The target was a bacterial protein containing the N-terminal domain of a PadR transcription regulator.

Target sequence: MKILSRAEEIILLSILKLESDAYGVSIREQICKDTGDTWSFASIYTPLDKLRKKGFVKKIKGNPLPERGGKRKFFYEVTPDGKKALIELYKTHRKVWSDVPRIELEFNGGSK

Its binding site combined helical residues, including Arg28, Glu29, Phe41 and Tyr45, with strands carrying Lys59, Lys61 and Phe74 and loops carrying Tyr23, Arg68, Lys71 and Arg72. The binder, a helical miniprotein of 78 residues, met this surface mainly through its first helix.

Starting binder: MTEDELWELFELIWDALDEIEEDGDDDEDEEEREELLELLEEAFENNPELFSKEFDFYAEIIRKILDLEDEEEEEEEE

Folding the sequences together gives this model.
């Protein structure tokens, strides 16, 4: 079982934030909002496809759209397995971060 | 063509190819793959500057199409 990459983690979280409105462009916008970085479409769609093949996201067929020549728009939802993978990653991140001295990181994020 | 329109085109093509992959390959799917490839090539020829910004995704679409074809050609070579 492969662990989530950072790209996969960020994409899954973005899909969760977008709820029923998660598709390529909206995911890109959410990532830019959260990270300050503009990701290429390949940097989004390649990990998305891997997540789908792992069973961590599913594609939802939208209605056919006349402006797309009758072709559908696909949306993404995080599956229960995807949510479990995120929860396990979060637990691991908390453990890895919890013992790092603040002076080494100069970390001030409201730990009090 | 705007950058947002290019992204919509890429997403449309990617989604159509994924639908073909899920449903299996038949005669109607082969025509659709050729139609999608022609649409992509026409957009590239008309908007080379936009495609240079997203060349990695263009390459991924080409690879996805080739993966659907390579299984047959690989067997022929062997």
């Amino acid at each position: 079982m492969k662990i989530l990459s950072r790209a996969e983690e960020i994409i899954l979280l973005s899909i969760l934030k977008l709820e029923s409105d998660a598709y390529g462009v909206s995911i890109r916008e959410q990532i830019c909002k959260d990270t300050g970085d503009t990701w290429s479409f390949a940097s989004i769609y390649t990990p998305l496809d891997k997540l789908r093949k792992k069973g961590f996201v599913k594609k939802i067929k939208g209605n056919p759209l006349p402006e797309r020549g009758g072709k559908r728009k696909f949306f993404y939802e995080v599956t229960p397995d995807g949510k479990k993978a995120l929860i396990e990653l979060y637990k691991t991140h908390r453990k890895v971060w919890s013992d790092v001295p603040r002076i080494e990181l100069e970390f001030n994020g409201g730990s009090k | 063509m705007t950058e947002d329109e290019l992204w919509e085109l890429f997403e449309l093509i990617w989604d159509a190819l994924d639908e073909i992959e899920e449903d299996g390959d038949d005669d109607e799917d082969e025509e659709e793959r050729e139609e999608l490839l022609e649409l992509l090539e026409e957009a590239f020829e008309n908007n080379p500057e936009l495609f240079s910004k997203e060349f990695d995704f263009y390459a991924e679409i080409i690879r996805k199409i080739l993966d659907l074809e390579d299984e047959e050609e690989e067997e022929e070579e062997e």

All structures and binding effects here were computed, not measured, and may be mistaken. Each variant was compared with the parent, the best design up to that point.

## Trp7 and Glu11

The first variant had alanine in place of Trp7, which lay against the target's Arg28, Ser40 and Phe41, and isoleucine in place of Glu11, which touched Phe41 and hydrogen-bonded to Gly24 and Tyr45. The change was predicted to be neutral for binding, and the parent was kept. Ala7 reached only Phe41, while Ile11 packed against Gly24, Phe41 and Tyr45, perhaps offsetting the lost ring.

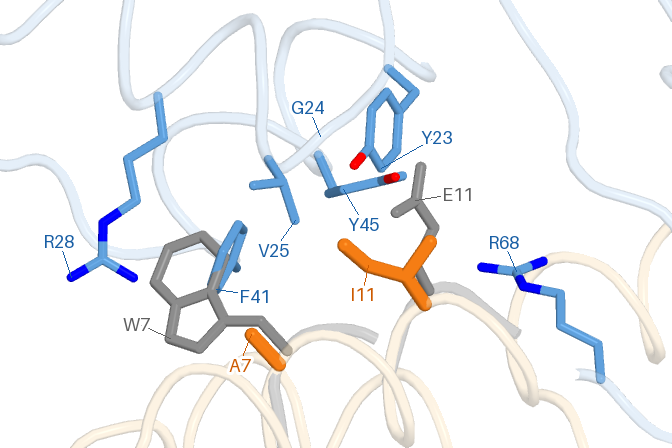
Ala7 and Ile11 near the target's Arg28, Phe41 and Tyr45, with old side chains gray, new ones orange and target residues blue. The close-ups each come from a single predicted structure, whose polar contacts are dashed; only those that persist from model to model count as bonds in the text.

## Asp70

Alanine was put in place of Asp70, a third-helix residue with no lasting target contact. In silico, this looked like an even trade, and the parent stayed. The variant could not be placed reliably on the target, leaving that verdict uncertain.

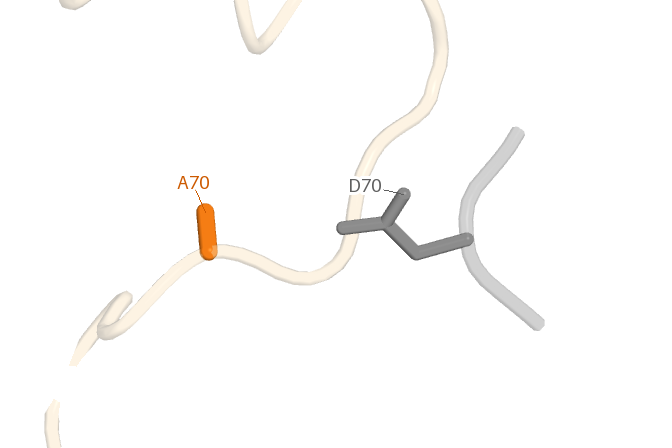
Alanine in place of Asp70, overlaid on the parent's pose, with no target residue close enough to draw.

## Glu8 and Glu11

Glycine in place of Glu8, which grazed the target's Val25, Arg68 and Lys73, accompanied glutamine in place of the hydrogen-bonding Glu11. The pair seemed unfavorable to predicted binding and was dropped. No dependable complex emerged. Glycine may have destabilized the first helix, though its effect was not isolated.

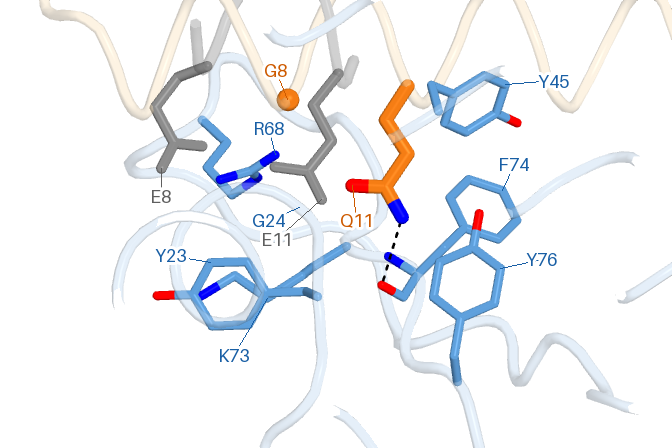
Gly8 and Gln11 near the target's Tyr23, Tyr45 and Arg68.

## Trp7, Ala43 and Glu60

This variant had tyrosine in place of Trp7, beside the target's Arg28 and Phe41; isoleucine in place of Ala43, which lacked stable contacts; and methionine in place of Glu60, which brushed the target's Thr46. It was predicted to bind more strongly and became the parent. Tyr7 packed against Arg28 and Phe41 and hydrogen-bonded to Arg28, while Ile43 stayed off the interface. Met60 settled against the target's Ala42, Tyr45 and Thr46, a patch plausibly suited to a nonpolar chain. This comparison could not divide the credit.

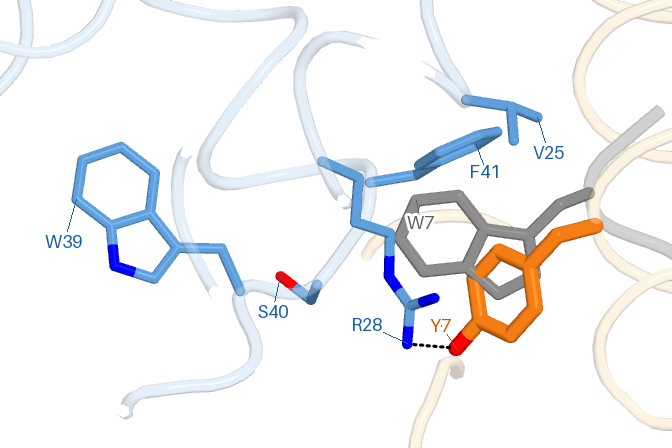
Tyrosine in place of Trp7, near the target's Arg28, Ser40 and Phe41.

## Glu19

Arginine was put in place of Glu19, which formed salt bridges with the target's Lys61 and Arg72 and touched Phe74. The model suggested less avid binding, so Glu19 stayed. Arg19 held no lasting contact, probably because its positive charge faced two others.

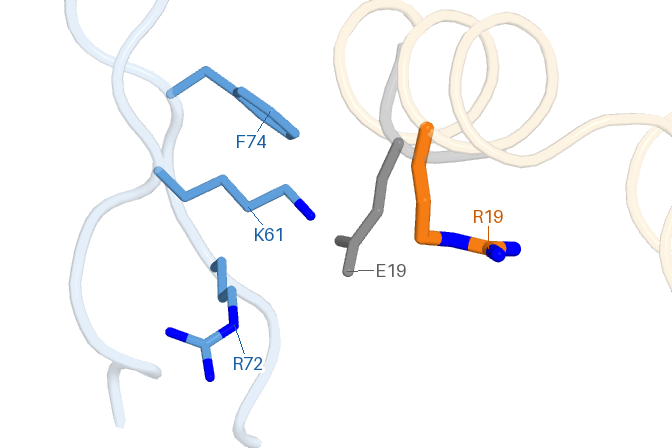
Arginine in place of Glu19, near the target's Lys61, Arg72 and Phe74.

## Tyr7 and Leu12

Tryptophan in place of Tyr7, the partner of the target's Arg28 and Phe41, came with glutamate in place of Leu12, which rested on the target's Arg68. Predicted association deteriorated, and neither edit was kept. Trp7 packed more widely and Glu12 paired with the target's Lys71, but the Arg28 hydrogen bond and Leu12's contact with Arg68 disappeared. Either loss may have outweighed the gains.

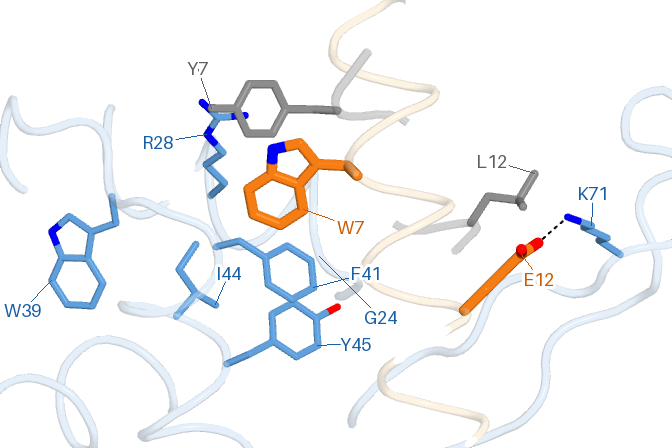
Trp7 and Glu12 with the target's Arg28, Phe41, Tyr45 and Lys71.

## Glu11

Aspartate was put in place of Glu11, which now touched the target's Tyr23, Val25 and Phe41, bonded to the Gly24–Val25 backbone and paired with Arg68. The edit was computed to be neutral and was not adopted. Asp11 lost the backbone bonds but kept the salt bridge and hydrogen-bonded to the target's Tyr45, apparently a fair exchange.

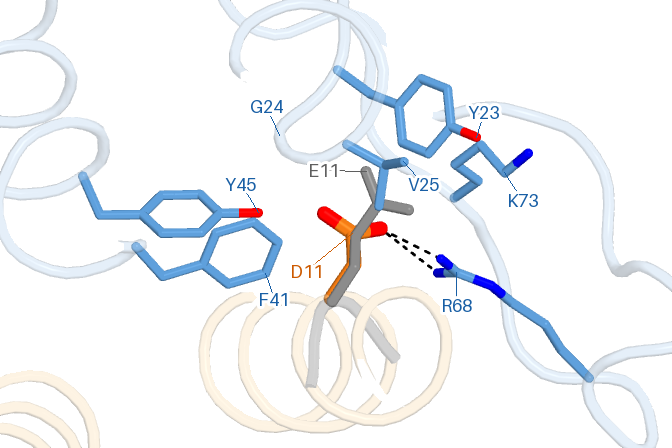
Aspartate in place of Glu11, near the target's Tyr23, Tyr45 and Arg68.

## Tyr7 and Asp56

Aspartate in place of Tyr7, against the target's Arg28 and Phe41, was combined with methionine in place of Asp56, which skimmed the target's Ala42. In silico, this looked like a downgrade, and the parent stood. Asp7 formed a salt bridge with Arg28, Met56 remained peripheral, and the binder's Glu11 left Phe41. Charge pairing may have been a poor substitute for the ring.

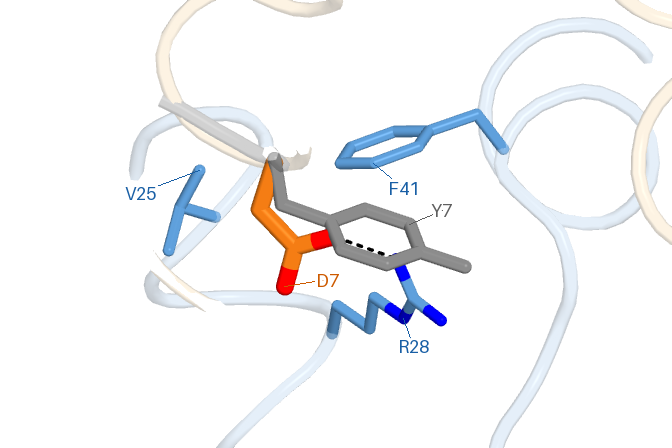
Aspartate in place of Tyr7, near the target's Val25, Arg28 and Phe41.

## Asp18, Glu22 and Lys53

The edits were asparagine in place of Asp18, arginine in place of Glu22 and phenylalanine in place of Lys53. Both acids had paired with the target's Lys59, while Lys53 only grazed its Ser40. The combination was predicted to be highly unfavorable and was discarded. No reliable pose was found; removing both partners of Lys59 and adding a positive charge nearby was a plausible cause.

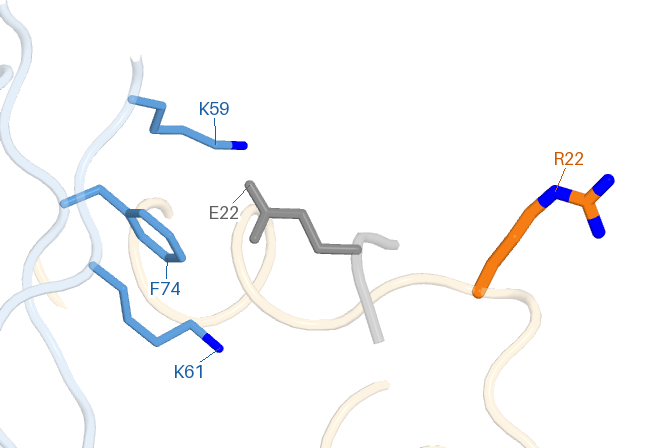
Arginine in place of Glu22, overlaid on the parent's pose near the target's Lys59, Lys61 and Phe74.

## Phe10, Glu19 and Glu54

This variant carried leucine in place of Phe10, arginine in place of Glu19 and asparagine in place of Glu54. Phe10 had packed against the target's Phe41, Glu54 had bonded to that residue's backbone, and Glu19 had paired with Lys61 and Arg72. Predicted binding was far weaker than the parent's, and the variant was dropped. Its placement was uncertain. Arg19 alone had cost less, so disturbing the contacts around Phe41 probably added to the loss.

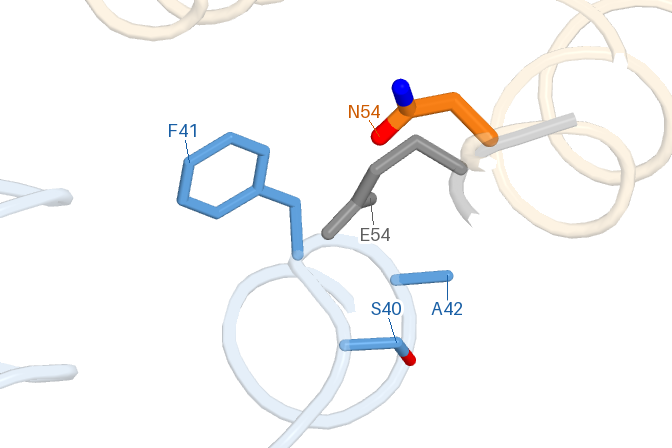
Asparagine in place of Glu54, near the target's Ser40, Phe41 and Ala42.

## Met60

Glutamate was restored in place of Met60, which lay against the target's Ala42, Tyr45 and Thr46. The binder was expected to bind far less avidly, so methionine stayed. No trustworthy pose remained. This reversal isolated Met60 as an important part of the earlier triple edit, probably because covering this patch with a charged group is costly.

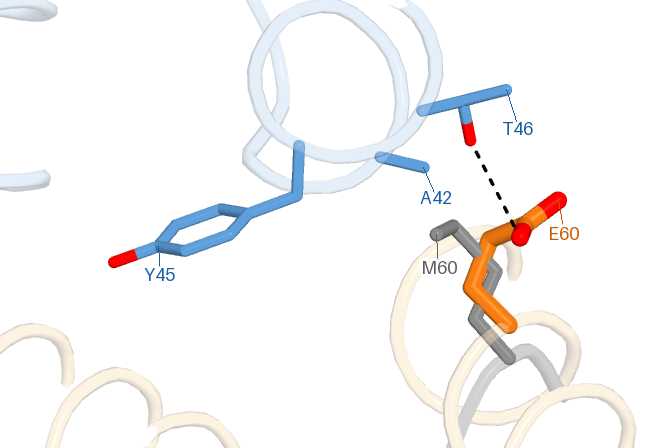
Glutamate in place of Met60, near the target's Ala42, Tyr45 and Thr46.

## Glu3, Glu32 and Glu54

Proline in place of Glu3, which brushed the target's Arg28, joined tyrosine in place of Glu32, which paired with Lys71, and aspartate in place of Glu54, which touched Ser40 and bonded to the Phe41 backbone. Modelled association deteriorated, and the parent was retained. Pro3 stayed marginal, Tyr32 traded a salt bridge for packing, and Asp54 lost its contacts, perhaps being too short.

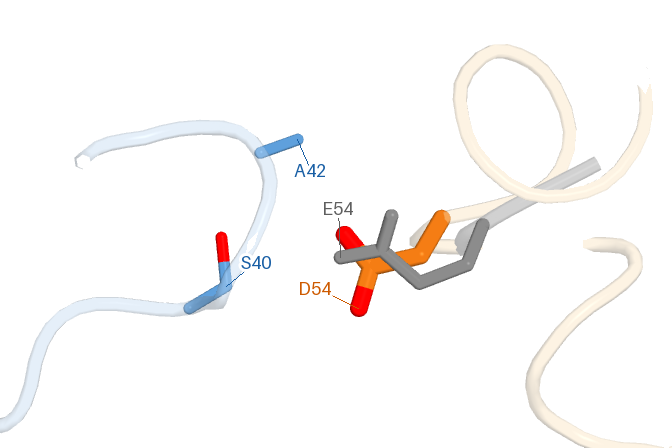
Aspartate in place of Glu54 near the target's Ser40 and Ala42, with the parent overlaid on the new pose.

## Leu12, Asp18 and Glu32

The edits were glutamine in place of Leu12, tyrosine in place of Asp18 and tryptophan in place of Glu32, whose respective target partners were Arg68, Lys59 and Lys71. The change was predicted to hurt binding and was not kept. Gln12 still touched Arg68, Tyr18 lay against Lys59 and Phe74, and Trp32 found no stable partner. Losing both salt bridges likely contributed.

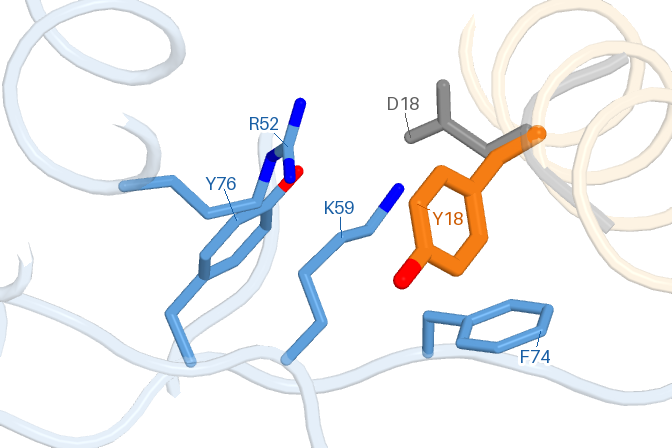
Tyrosine in place of Asp18, near the target's Lys59, Phe74 and Tyr76.

## Leu12

Isoleucine was put in place of Leu12, which leaned on the target's Arg68. In silico, it made little difference, and leucine stayed. Ile12 kept the contact, suggesting that either nonpolar shape suited the arginine's hydrocarbon stem.

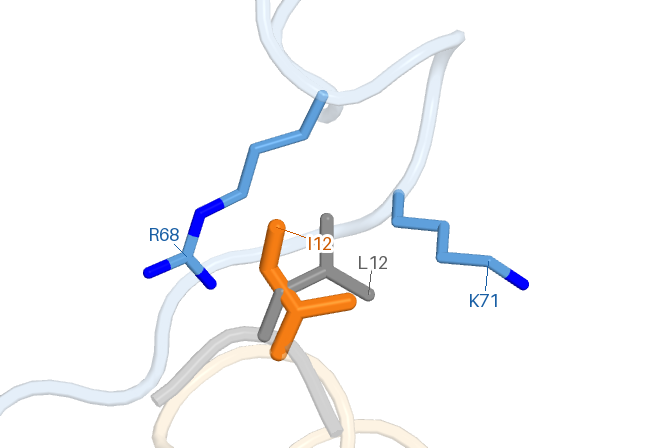
Isoleucine in place of Leu12, near the target's Arg68 and Lys71.

## Asp15

Tryptophan was put in place of Asp15, which paired with the target's Arg68 and both touched Phe74 and hydrogen-bonded to its backbone. The edit seemed highly unfavorable to predicted binding and was rejected. The complex could not be modelled with confidence. A bulky, uncharged ring probably could neither fit nor replace those polar bonds.

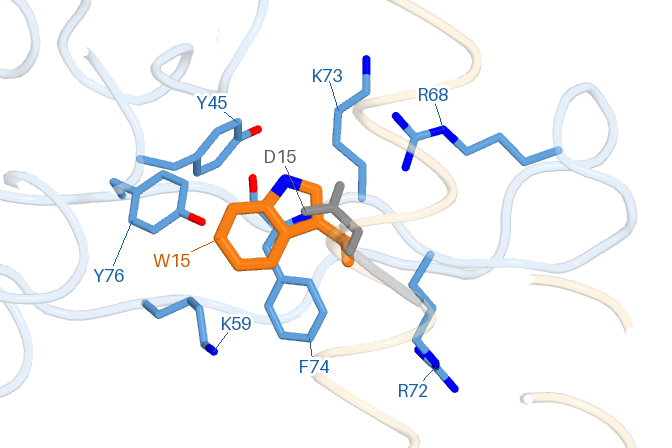
Tryptophan in place of Asp15, overlaid on the parent's pose near the target's Arg68, Lys73 and Phe74.

## Asp18

Isoleucine was put in place of Asp18, a salt-bridge partner of the target's Lys59. The variant was predicted to bind far less strongly, so aspartate remained. No credible pose emerged. Every replacement here had removed the negative charge, which suggested that the pairing mattered.

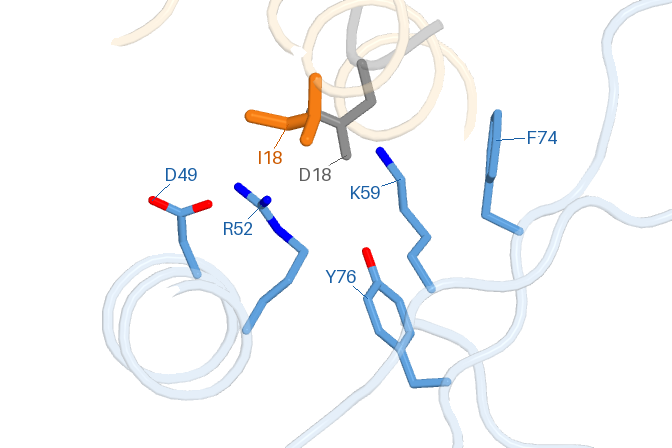
Isoleucine in place of Asp18, near the target's Arg52, Lys59 and Phe74.

## Tyr7

Glycine was put in place of Tyr7, which contacted the target's Arg28 and Phe41. The calculation pointed to less avid binding, and tyrosine was kept. Gly7 only skimmed Val25 and Phe41 of the target. Since alanine had been tolerated alongside Ile11, glycine's poor helix-forming tendency may have mattered as well as the lost contacts.

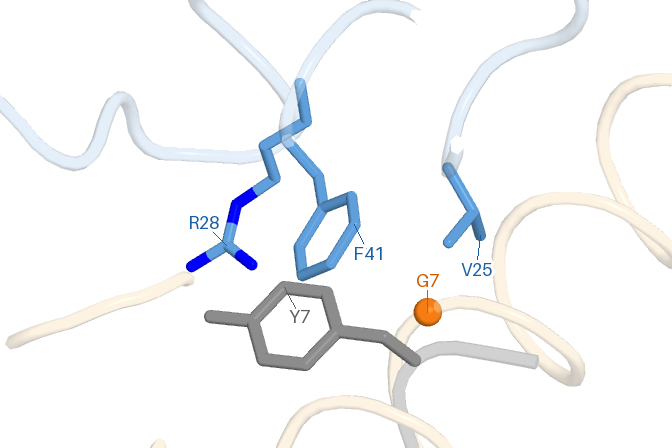
Glycine in place of Tyr7, near the target's Val25, Arg28 and Phe41.

## Asp4

Arginine was put in place of Asp4, a first-helix residue without a lasting target contact. Predicted association improved greatly, and this variant became the parent. Arg4 formed a salt bridge with the target's Glu29, packed against Val25 and hydrogen-bonded to Tyr23. Its length and positive charge apparently let it engage an acidic spot on a largely basic surface.

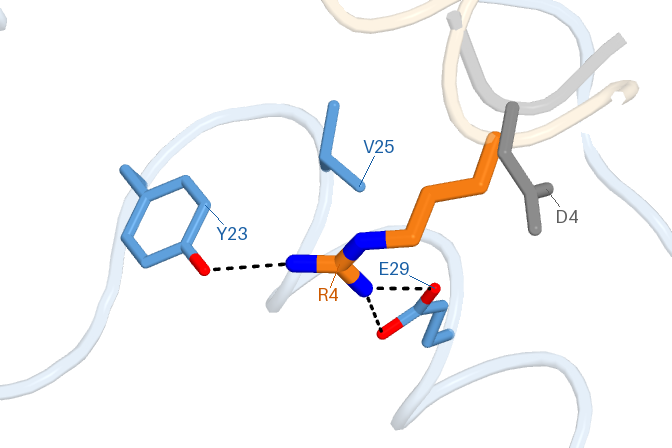
Arginine in place of Asp4, near the target's Tyr23, Val25 and Glu29.

## Glu11 and Asp56

Serine in place of Glu11, whose target partners included Gly24, Val25, Phe41 and Arg68, accompanied methionine in place of Asp56, at the edge of the target's Ala42. The change was predicted to help binding, and both edits were kept. Ser11 touched Phe41 and hydrogen-bonded to Arg68, while Met56 stayed peripheral. The binder's Glu8 took over from Arg4 in bonding to the target's Tyr23. A smaller residue 11 may have eased this rearrangement, but neither edit was tested alone.

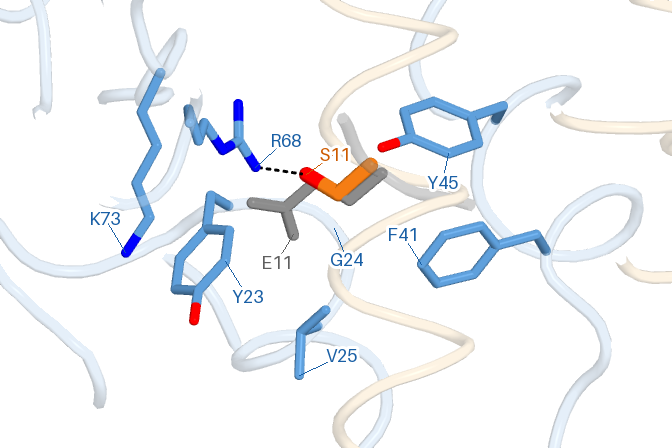
Serine in place of Glu11, near the target's Tyr23, Phe41 and Arg68.

## The resulting design

The best design carried Arg4, Tyr7, Ser11, Ile43, Met56 and Met60. It was predicted to bind far better than the starting binder, through a confidently modelled interface.

Final binder: MTERELYELFSLIWDALDEIEEDGDDDEDEEEREELLELLEEIFENNPELFSKEFMFYAMIIRKILDLEDEEEEEEEE

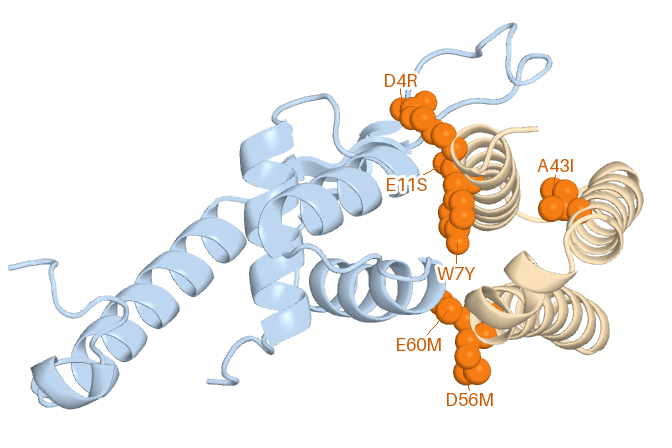
The final complex, with the target pale blue, the binder pale orange and side chains differing from the start as orange spheres.

The predictions favored acids facing the target's basic residues: Asp15 at Arg68, Asp18 at Lys59 and Glu19 at Arg72, with less direct evidence for Glu22 at Lys59 and Glu32 at Lys71. At binder position 4 they favored the opposite charge, an arginine reaching the target's Glu29.

They also favored nonpolar cover for the target's helical patch around Phe41, Ala42 and Tyr45, particularly from the binder's Met60 and Tyr7. Its Phe10, Trp14 and Phe57 packed there too, and Glu54 bonded to the target's backbone, though none was tested alone. Binder position 11 tolerated varied side chains, and position 12 accepted leucine or isoleucine. The edits to avoid, on these predictions, were glutamate at 60, glycine at 7, arginine at 19, and hydrophobic replacements for the aspartates at 15 and 18.